# Nanobody contacts on a glyoxalase-like domain protein

A tryptophan on a β-strand is the most distinctive residue of this site on the target, a glyoxalase-like domain protein. An arginine and a phenylalanine share its strand, and a loop carrying a glutamate follows it.

Target sequence: METPKTPLVKTLMSKSFQCSAVYPTLAVPNVLDTCNWYVDHLGFTIRFVWGEPPTHGAVLLDKACVHFWQGEPQLGANWLYFDVNDLDVVYARATTSRVNITRAPETYPWGMREFNAVDLNGYNIRFGQHMGSDG

Starting nanobody: QVQLQESGGGLVQAGGSLRLSCAASGSTFDIVIMGWYRQAPGKEREFVAGIPEGGFPSYADSVKGRFTISRDNDTVYLQMNSLKPEDTAVYYCAAETPGIVTSRLDMEYWGQGTQVTVSS

Here is the predicted structure of the unmutated complex.
């Protein structure tokens, strides 16, 4: 006996606005120290530091922008994922800078090569590269 | 590079309101912070309000609750309500572009200033 088909309703609508960015914001004990850590260890650049003493800041790696707000770190199972075009270059910089690597680079069956690290304040960060199919 | 042009200053009686505007023009860079400063006769320039990209406005204690900073792209506004004679000053617009780190909020670009005079 066949079950009744549930109609598939698919609405294809253009949205009426543009979203230009999302800024993950991490609570950190020291905004300037955190910004400098990302610059010195992972090759980010400072986008801005605001406040006296600093209460808000941001770092940039190409189009990826991470914000920091002064406060107690909110640590958990979540992570920032950075999609990069050459993981081994990022990994070499991270190891040269003695970043805490929690999982060494590995290429997975679903086609991603990834490594995991922890930042100055204990936040999980992950870098990944799409590996092309050979075939 | 960046040019900043303030407008909206003038003479107002105590208790009144003014709205200042500042338009940025020039190069194609990103402005990451805009703010307002003021300088009264015989005093040093002081911070009034600032707003970083993606962040919350900050205010000097002397204006908190009376002034509101807002930003629309490369234009920043300062809504000044409940004005007092002590608010009399030249008000300057200021801006920062990426790559500048300052712990004292020293700004990279400045406007020419607009006079605000509050009479009793």
């Amino acid at each position: 006996m066949e079950t009744p088909k549930t109609p598939l309703v698919k609405t294809l609508m253009s949205k009426s606005f543009q979203c230009s960015a999302v800024y993950p914001t991490l609570a950190v004990p020291n905004v300037l120290d955190t910004c400098n850590w990302y610059v010195d260890h992972l090759g980010f650049t400072i986008r801005f530091v605001w406040g006296e003493p600093p209460t808000h800041g941001a770092v940039l790696l190409d189009k990826a922008c991470v914000h920091f707000w002064q406060g107690e770190p909110q640590l958990g199972a979540n992570w920032l994922y950075f999609d990069v075009n050459d993981l081994d270059v990022v990994y070499a910089r991270a190891t040269t800078s003695r970043v805490n690597i929690t999982r060494a680079p590995e290429t997975y069956p679903w086609g991603m090569r990834e490594f995991n690290a922890v930042d100055l304040n204990g936040y999980n960060i992950r870098f990944g590269q799409h590996m092309g199919s050979d075939g | 590079q960046v040019q900043l042009q303030e407008s909206g200053g003038g003479l107002v009686q105590a208790g009144g309101s003014l709205r200042l505007s500042c338009a940025a023009s020039g190069s194609t860079f990103d402005i990451v912070i805009m703010g307002w400063y003021r300088q009264a006769p015989g005093k040093e320039r002081e911070f009034v309000a600032g707003i970083p990209e993606g962040g919350f406005p900050s205010y000097a204690d002397s204006v908190k609750g009376r002034f509101t900073i807002s930003r629309d792209n490369d234009t920043v506004y300062l809504q000044m309500n409940s004005l007092k004679p002590e608010d009399t000053a030249v008000y300057y617009c200021a801006a920062e572009t990426p790559g500048i780190v300052t712990s004292r909020l020293d700004m990279e670009y400045w406007g020419q200033g607009t006079q605000v005079t509050v009479s009793s």

All structures and outcomes here are computed by a structural model, so they are plausible but have not been checked by experiment.

At the start, binder I33, F47 and P52 lie against target W50, and binder S58 hydrogen-bonds to it. Target R47 forms salt bridges with binder D30 and E53 and also touches binder V32 and P98. Each trial places mutations in the template, the best binder so far.

## Around target R47 and W50

Trial 1 makes G50K+T102G+L105F, and the modelled interaction gets much weaker. In the template, binder G50 only grazes target W50, while binder T102 and L105 have no lasting contact. The variant cannot be placed reliably on the target. A long, charged lysine may crowd the tryptophan, but its effect cannot be separated from the other mutations.

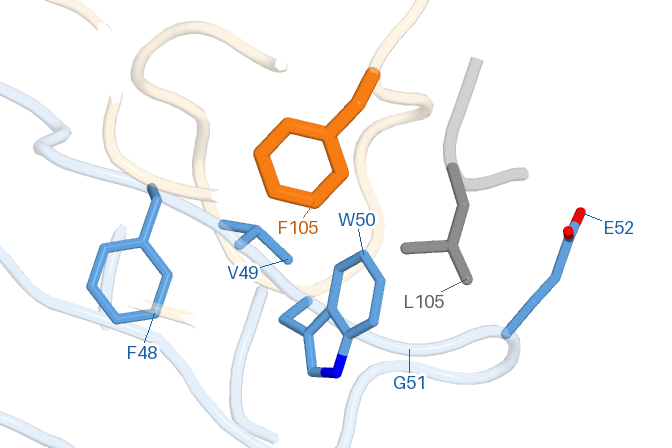
L105F near target F48, V49, W50, G51 and E52, with the variant laid onto the template's pose, the old side chain gray, the new one orange and target residues blue. Throughout, dashed lines are the polar contacts of just the one model drawn; the text follows the consensus of the predictions, so the two can differ.

Trial 2, E53R+T102R, is computed to be unfavorable. Binder E53 in CDR2 rests against target Y23, R47 and F48, pairing its negative charge with that arginine. The variant has no dependable pose. Reversing the charge probably turns attraction into repulsion, although T102R may also contribute.

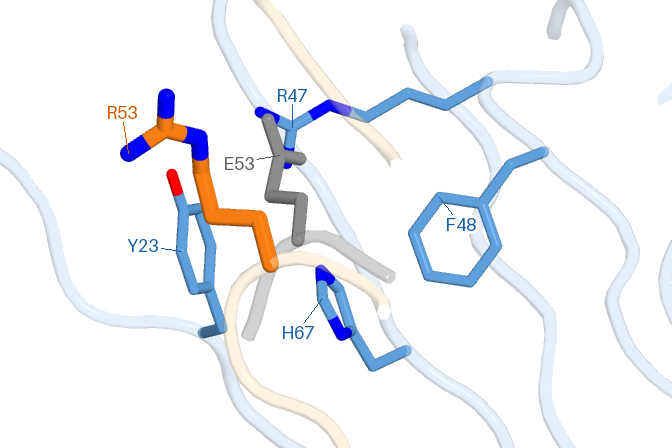
E53R with target Y23, R47, F48 and H67.

With G50I+F56W in trial 3, the modelled interaction is about unchanged, and the template stays. Binder I50 now leans on target W50, and binder W56 trades the phenylalanine's packing against target W69 for a backbone hydrogen bond with target H56. However, binder P52 and S58 lose their packing and hydrogen bond to target W50, and binder R104 loses its backbone hydrogen bond with target E52. Gains and losses appear to cancel.

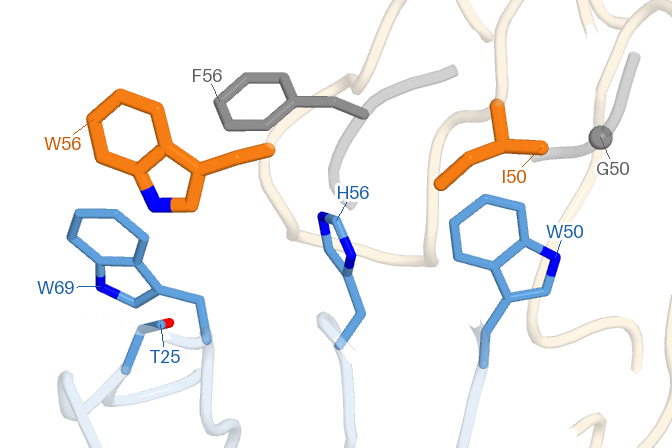
F56W and G50I with target T25, W50, H56 and W69.

Trial 4 introduces V32I+S103Y+L105I, which weakens the modelled interaction. Binder V32 in CDR1 sits against target R47 and F48. In CDR3, S103 just brushes target E52, and binder L105 has no stable partner. The extra bulk at binder position 32 or 103 may fit poorly, but there is no trustworthy pose to show it.

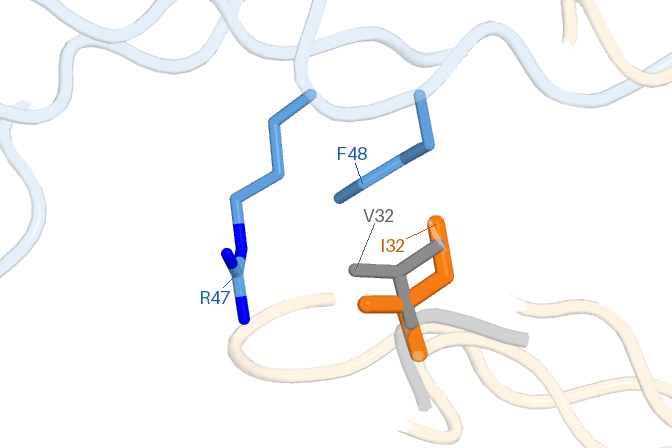
V32I beside target R47 and F48.

In trial 5, I33F+L105D is computed to be unfavorable. Binder F33 contacts target W50 as the isoleucine does, and binder position 105 still has no steady contact. Binder E53 gains a backbone hydrogen bond with target H67, but binder P52, S58 and R104 suffer the same losses as in trial 3. Together these trials suggest that added bulk at binder position 33 or 50 disturbs the tryptophan's other partners.

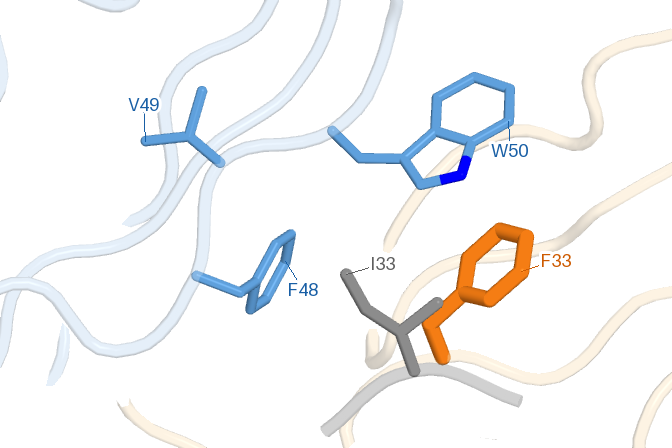
I33F with target F48, V49 and W50.

## CDR2 and the target histidines

Trial 6 puts P52I+G54I+R104H into the starting sequence, and the modelled interaction gets stronger. Binder I52 keeps the proline's contacts with target F48 and W50 and also reaches target H56. Binder I54 packs against target Y23 and H67, which the glycine scarcely reaches. In CDR3, H104 lies on target W50 and G51, replacing the arginine's contacts with target E52.

Elsewhere, binder E53 gains a hydrogen bond to target H67, and binder V101 meets target V49. Covering ring faces with nonpolar side chains plausibly helps, though no single mutation can take the credit. This variant becomes the template.

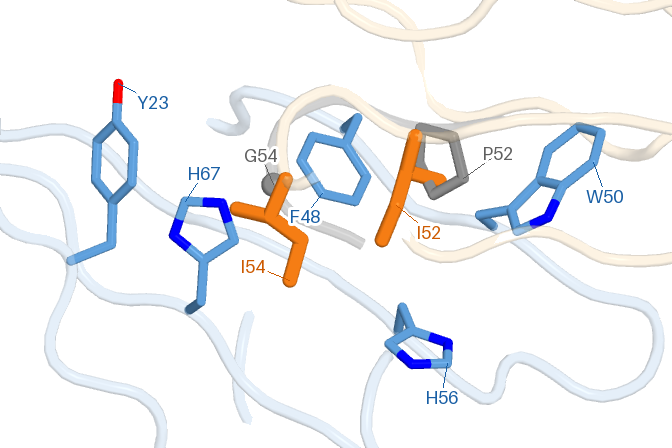
P52I and G54I with target Y23, F48, W50, H56 and H67.

Trial 7, I52P+F56Y, is computed to be strongly unfavorable. The restored proline touches target F48 and W50 but not H56. Binder F56, which lies on target H56 in this template, gives way to a tyrosine on target W69. Binder E53 also loses its packing against target R47 and its hydrogen bond to target H67. Uncovering target H56 while loosening that glutamate may explain the drop.

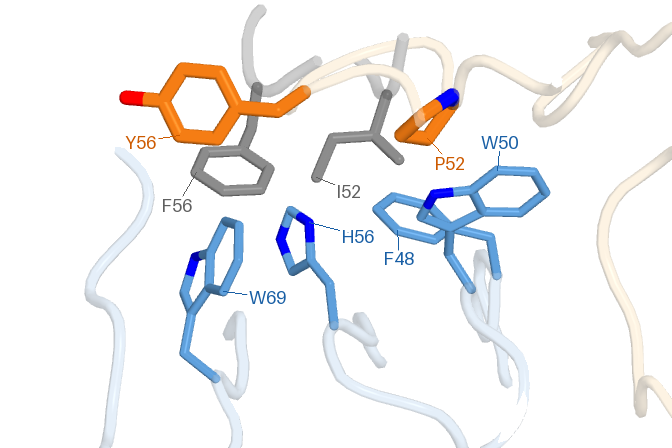
I52P and F56Y with target F48, W50, H56 and W69.

## CDR3 and the target strand

Trial 8 makes V101Y+M107I, and the modelled interaction gets weaker. Binder V101 nestles against target I46 and V49, whereas the tyrosine finds no steady partner. Binder position 107 loses its faint touch on target W50. New packing of binder D30 against target R47 does not make up the difference. The aliphatic patch seems to suit a compact nonpolar side chain better than a large ring.

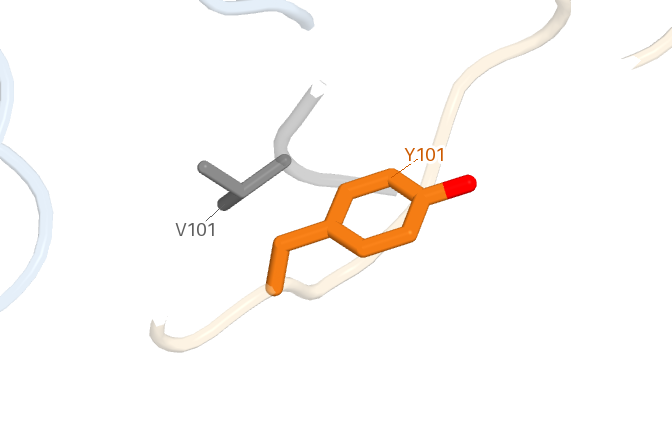
V101Y, with the old binder laid onto the new pose and no target residue close enough to be drawn.

For I52L+G99A+V101T in trial 9, the modelled interaction is far weaker. In the template, binder I52 contacts target F48, W50 and H56, binder G99 hydrogen-bonds backbone to backbone with target I46, and binder V101 covers target I46 and V49. The variant yields no reliable pose. Altered branching, a less flexible backbone and a hydroxyl on a nonpolar patch are all possible causes.

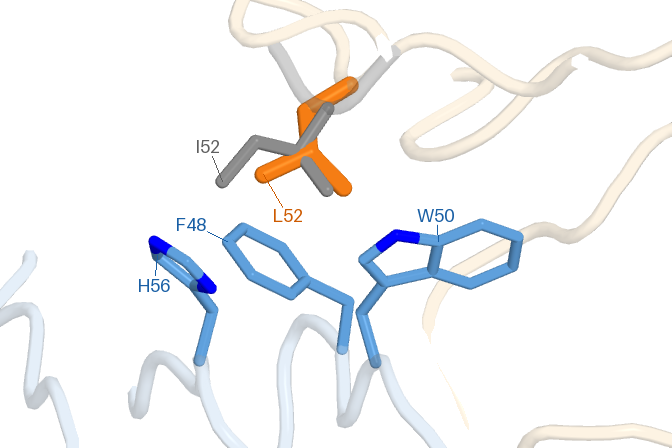
I52L with target F48, W50 and H56.

I52Q+G99S, in trial 10, is computed to be highly unfavorable. Glutamine puts a polar amide where isoleucine lies among the target's rings, and serine adds a side chain where the binder backbone meets target I46. Either could be costly, but the variant's placement is too uncertain to tell.

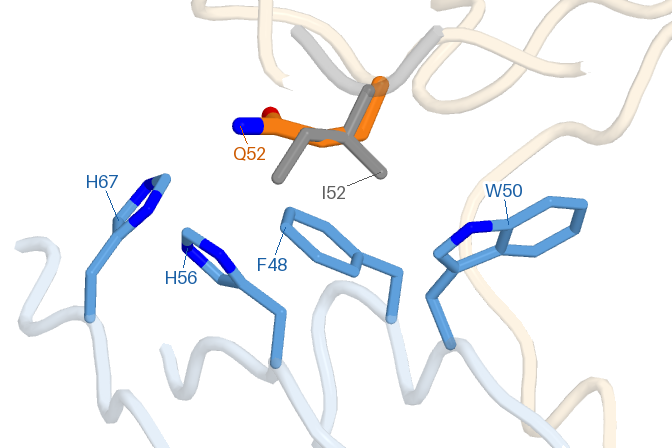
I52Q with target F48, W50, H56 and H67.

Trial 11 combines V32I+G99P+S103T, and the modelled interaction weakens sharply. Again no credible pose emerges. Proline restricts the backbone and lacks an amide hydrogen, so it may disrupt the pairing with target I46. The other mutations also alter working contacts, since in this template binder V32 touches target R47 and F48, and binder S103 packs against and hydrogen-bonds to target E52.

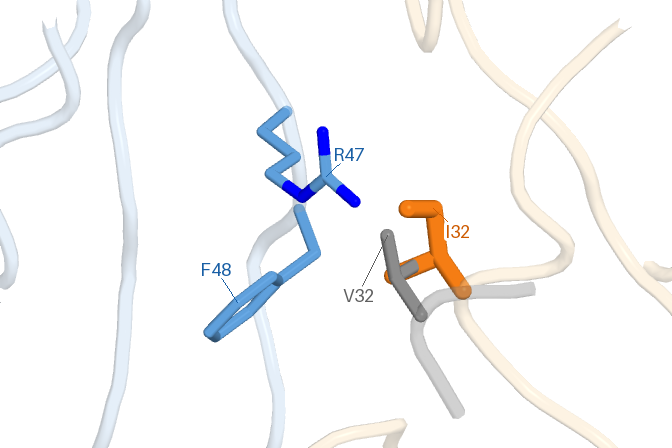
V32I next to target R47 and F48.

In trial 12, P98V+S103N is computed to be unfavorable. Binder V98 retains the proline's contact with target R47, but binder N103 only skims target E52, without the serine's hydrogen bond. That loss is a likely cause, although removing the proline may also loosen CDR3.

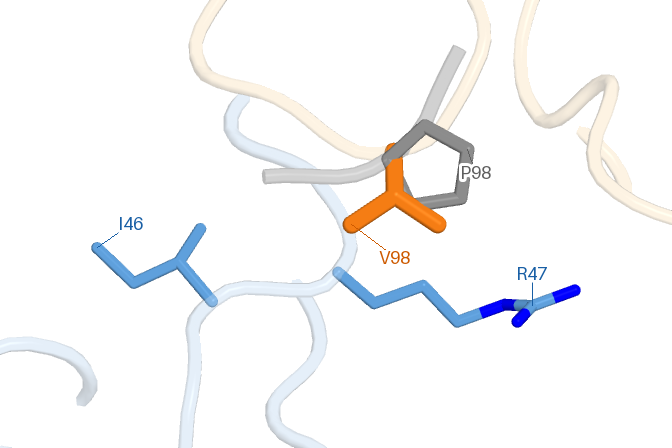
P98V with target I46 and R47.

Trial 13 brings F56I+G99K+V101D, and the modelled interaction gets weaker. Binder I56 still touches target H56, and binder K99 keeps the backbone bond to target I46, so that bond does not require glycine. Binder D101 loses the valine's hold on target I46 and V49, as might be expected of a charge beside nonpolar side chains. Binder H104 also comes off target W50. New contacts from binder D30 to target R47 and from binder T102 to target I46 do not compensate, and the trial 6 design remains the template.

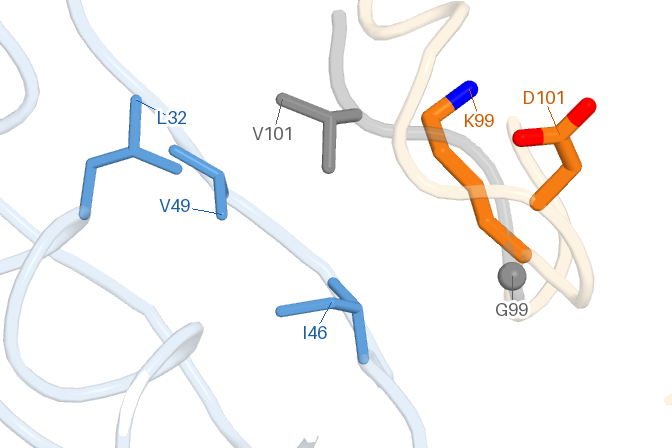
G99K and V101D with target L32, I46 and V49.

## From target W50 to H56

Trial 14, I52P+S58T+H104Y, is computed to be favorable. Binder Y104 lies across target W50, G51 and E52 and forms a backbone hydrogen bond with that glutamate, uniting the contacts that arginine and histidine make separately. Binder T58 preserves the hydrogen bond to target W50, while binder P52 keeps target F48 and W50 but gives up H56.

In CDR3, G99 gains a backbone pairing with target V49, and binder I100 settles on target L32 and V49. Binder V101 stops packing against target V49, and binder E53 loses its bond to target H67. The tyrosine may help seat the loop along the strand, but its contribution is not isolated. All three mutations pass into the template.

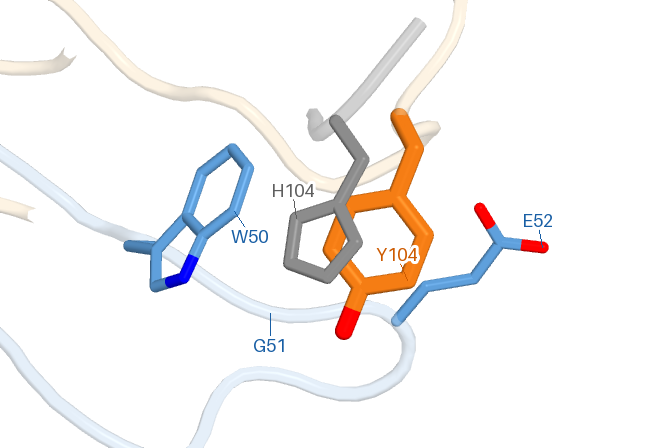
H104Y with target W50, G51 and E52.

With G55S+F56Y in trial 15, the modelled interaction gets stronger, and both mutations are kept. Binder S55 hydrogen-bonds to target H56, which the glycine hardly touches. Binder Y56 rests on target W69, as F56 does in this template. The new hydrogen bond is the more visible explanation, though the tyrosine could contribute. Binder P52 and Y56, strongly unfavorable as a pair in trial 7, are now both present, which suggests that their effect depends on their neighbors.

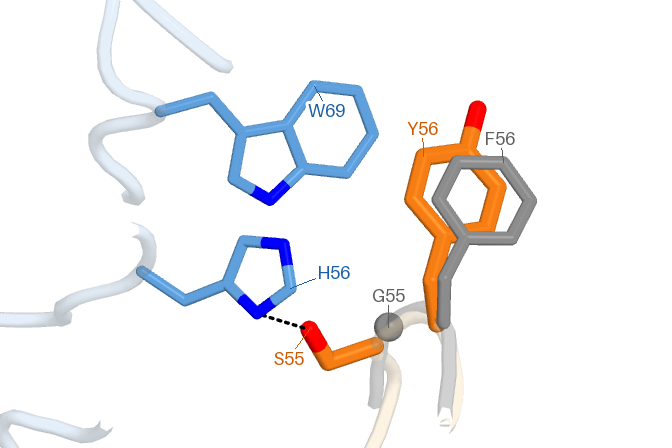
F56Y and G55S with target H56 and W69.

## The whole interface

The best design overall comes from trial 15. It carries G54I+G55S+F56Y+S58T+R104Y relative to the start, its modelled interaction is much stronger, and its interface is predicted with confidence.

Final nanobody: QVQLQESGGGLVQAGGSLRLSCAASGSTFDIVIMGWYRQAPGKEREFVAGIPEISYPTYADSVKGRFTISRDNDTVYLQMNSLKPEDTAVYYCAAETPGIVTSYLDMEYWGQGTQVTVSS

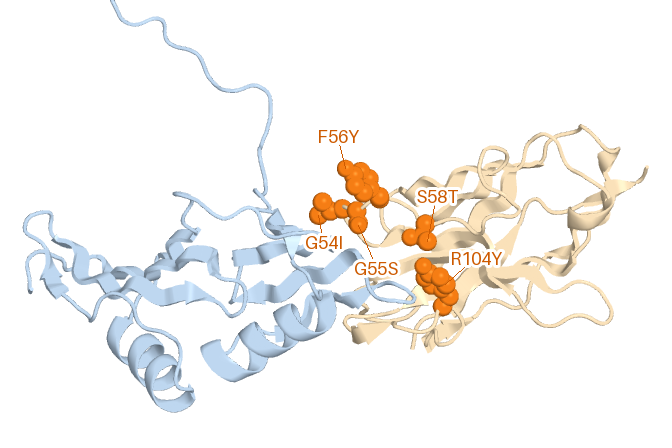
The final complex, with the target pale blue, the binder pale orange and the side chains that differ from the start as orange spheres.

The predictions favor a binder that surrounds target W50 with nonpolar and aromatic side chains, here binder I33, F47, P52, V101 and Y104, plus a small hydroxyl residue at position 58 for a hydrogen bond. Target R47 is matched by acidic residues at binder positions 30 and 53, with binder V32 against it and target F48. In CDR2, the favored pattern is an aliphatic residue at 54 for target Y23 and H67, a small polar one at 55 for target H56, and an aromatic one at 56 for target W69.

In CDR3, the predictions favor backbone pairing, from binder G99 to target R47 and V49 and from binder V101 to target V49 and G51. Alongside, binder I100 covers target L32 and V49, and binder T102 touches target P54.

The predictions argue against a positive charge at binder position 53, lysine at 50, extra bulk at 32 or 33, leucine or glutamine at 52, large or polar residues at 101, and replacing G99 or S103. Each of these warnings comes from mutations made in combination, so it may not hold in a different template.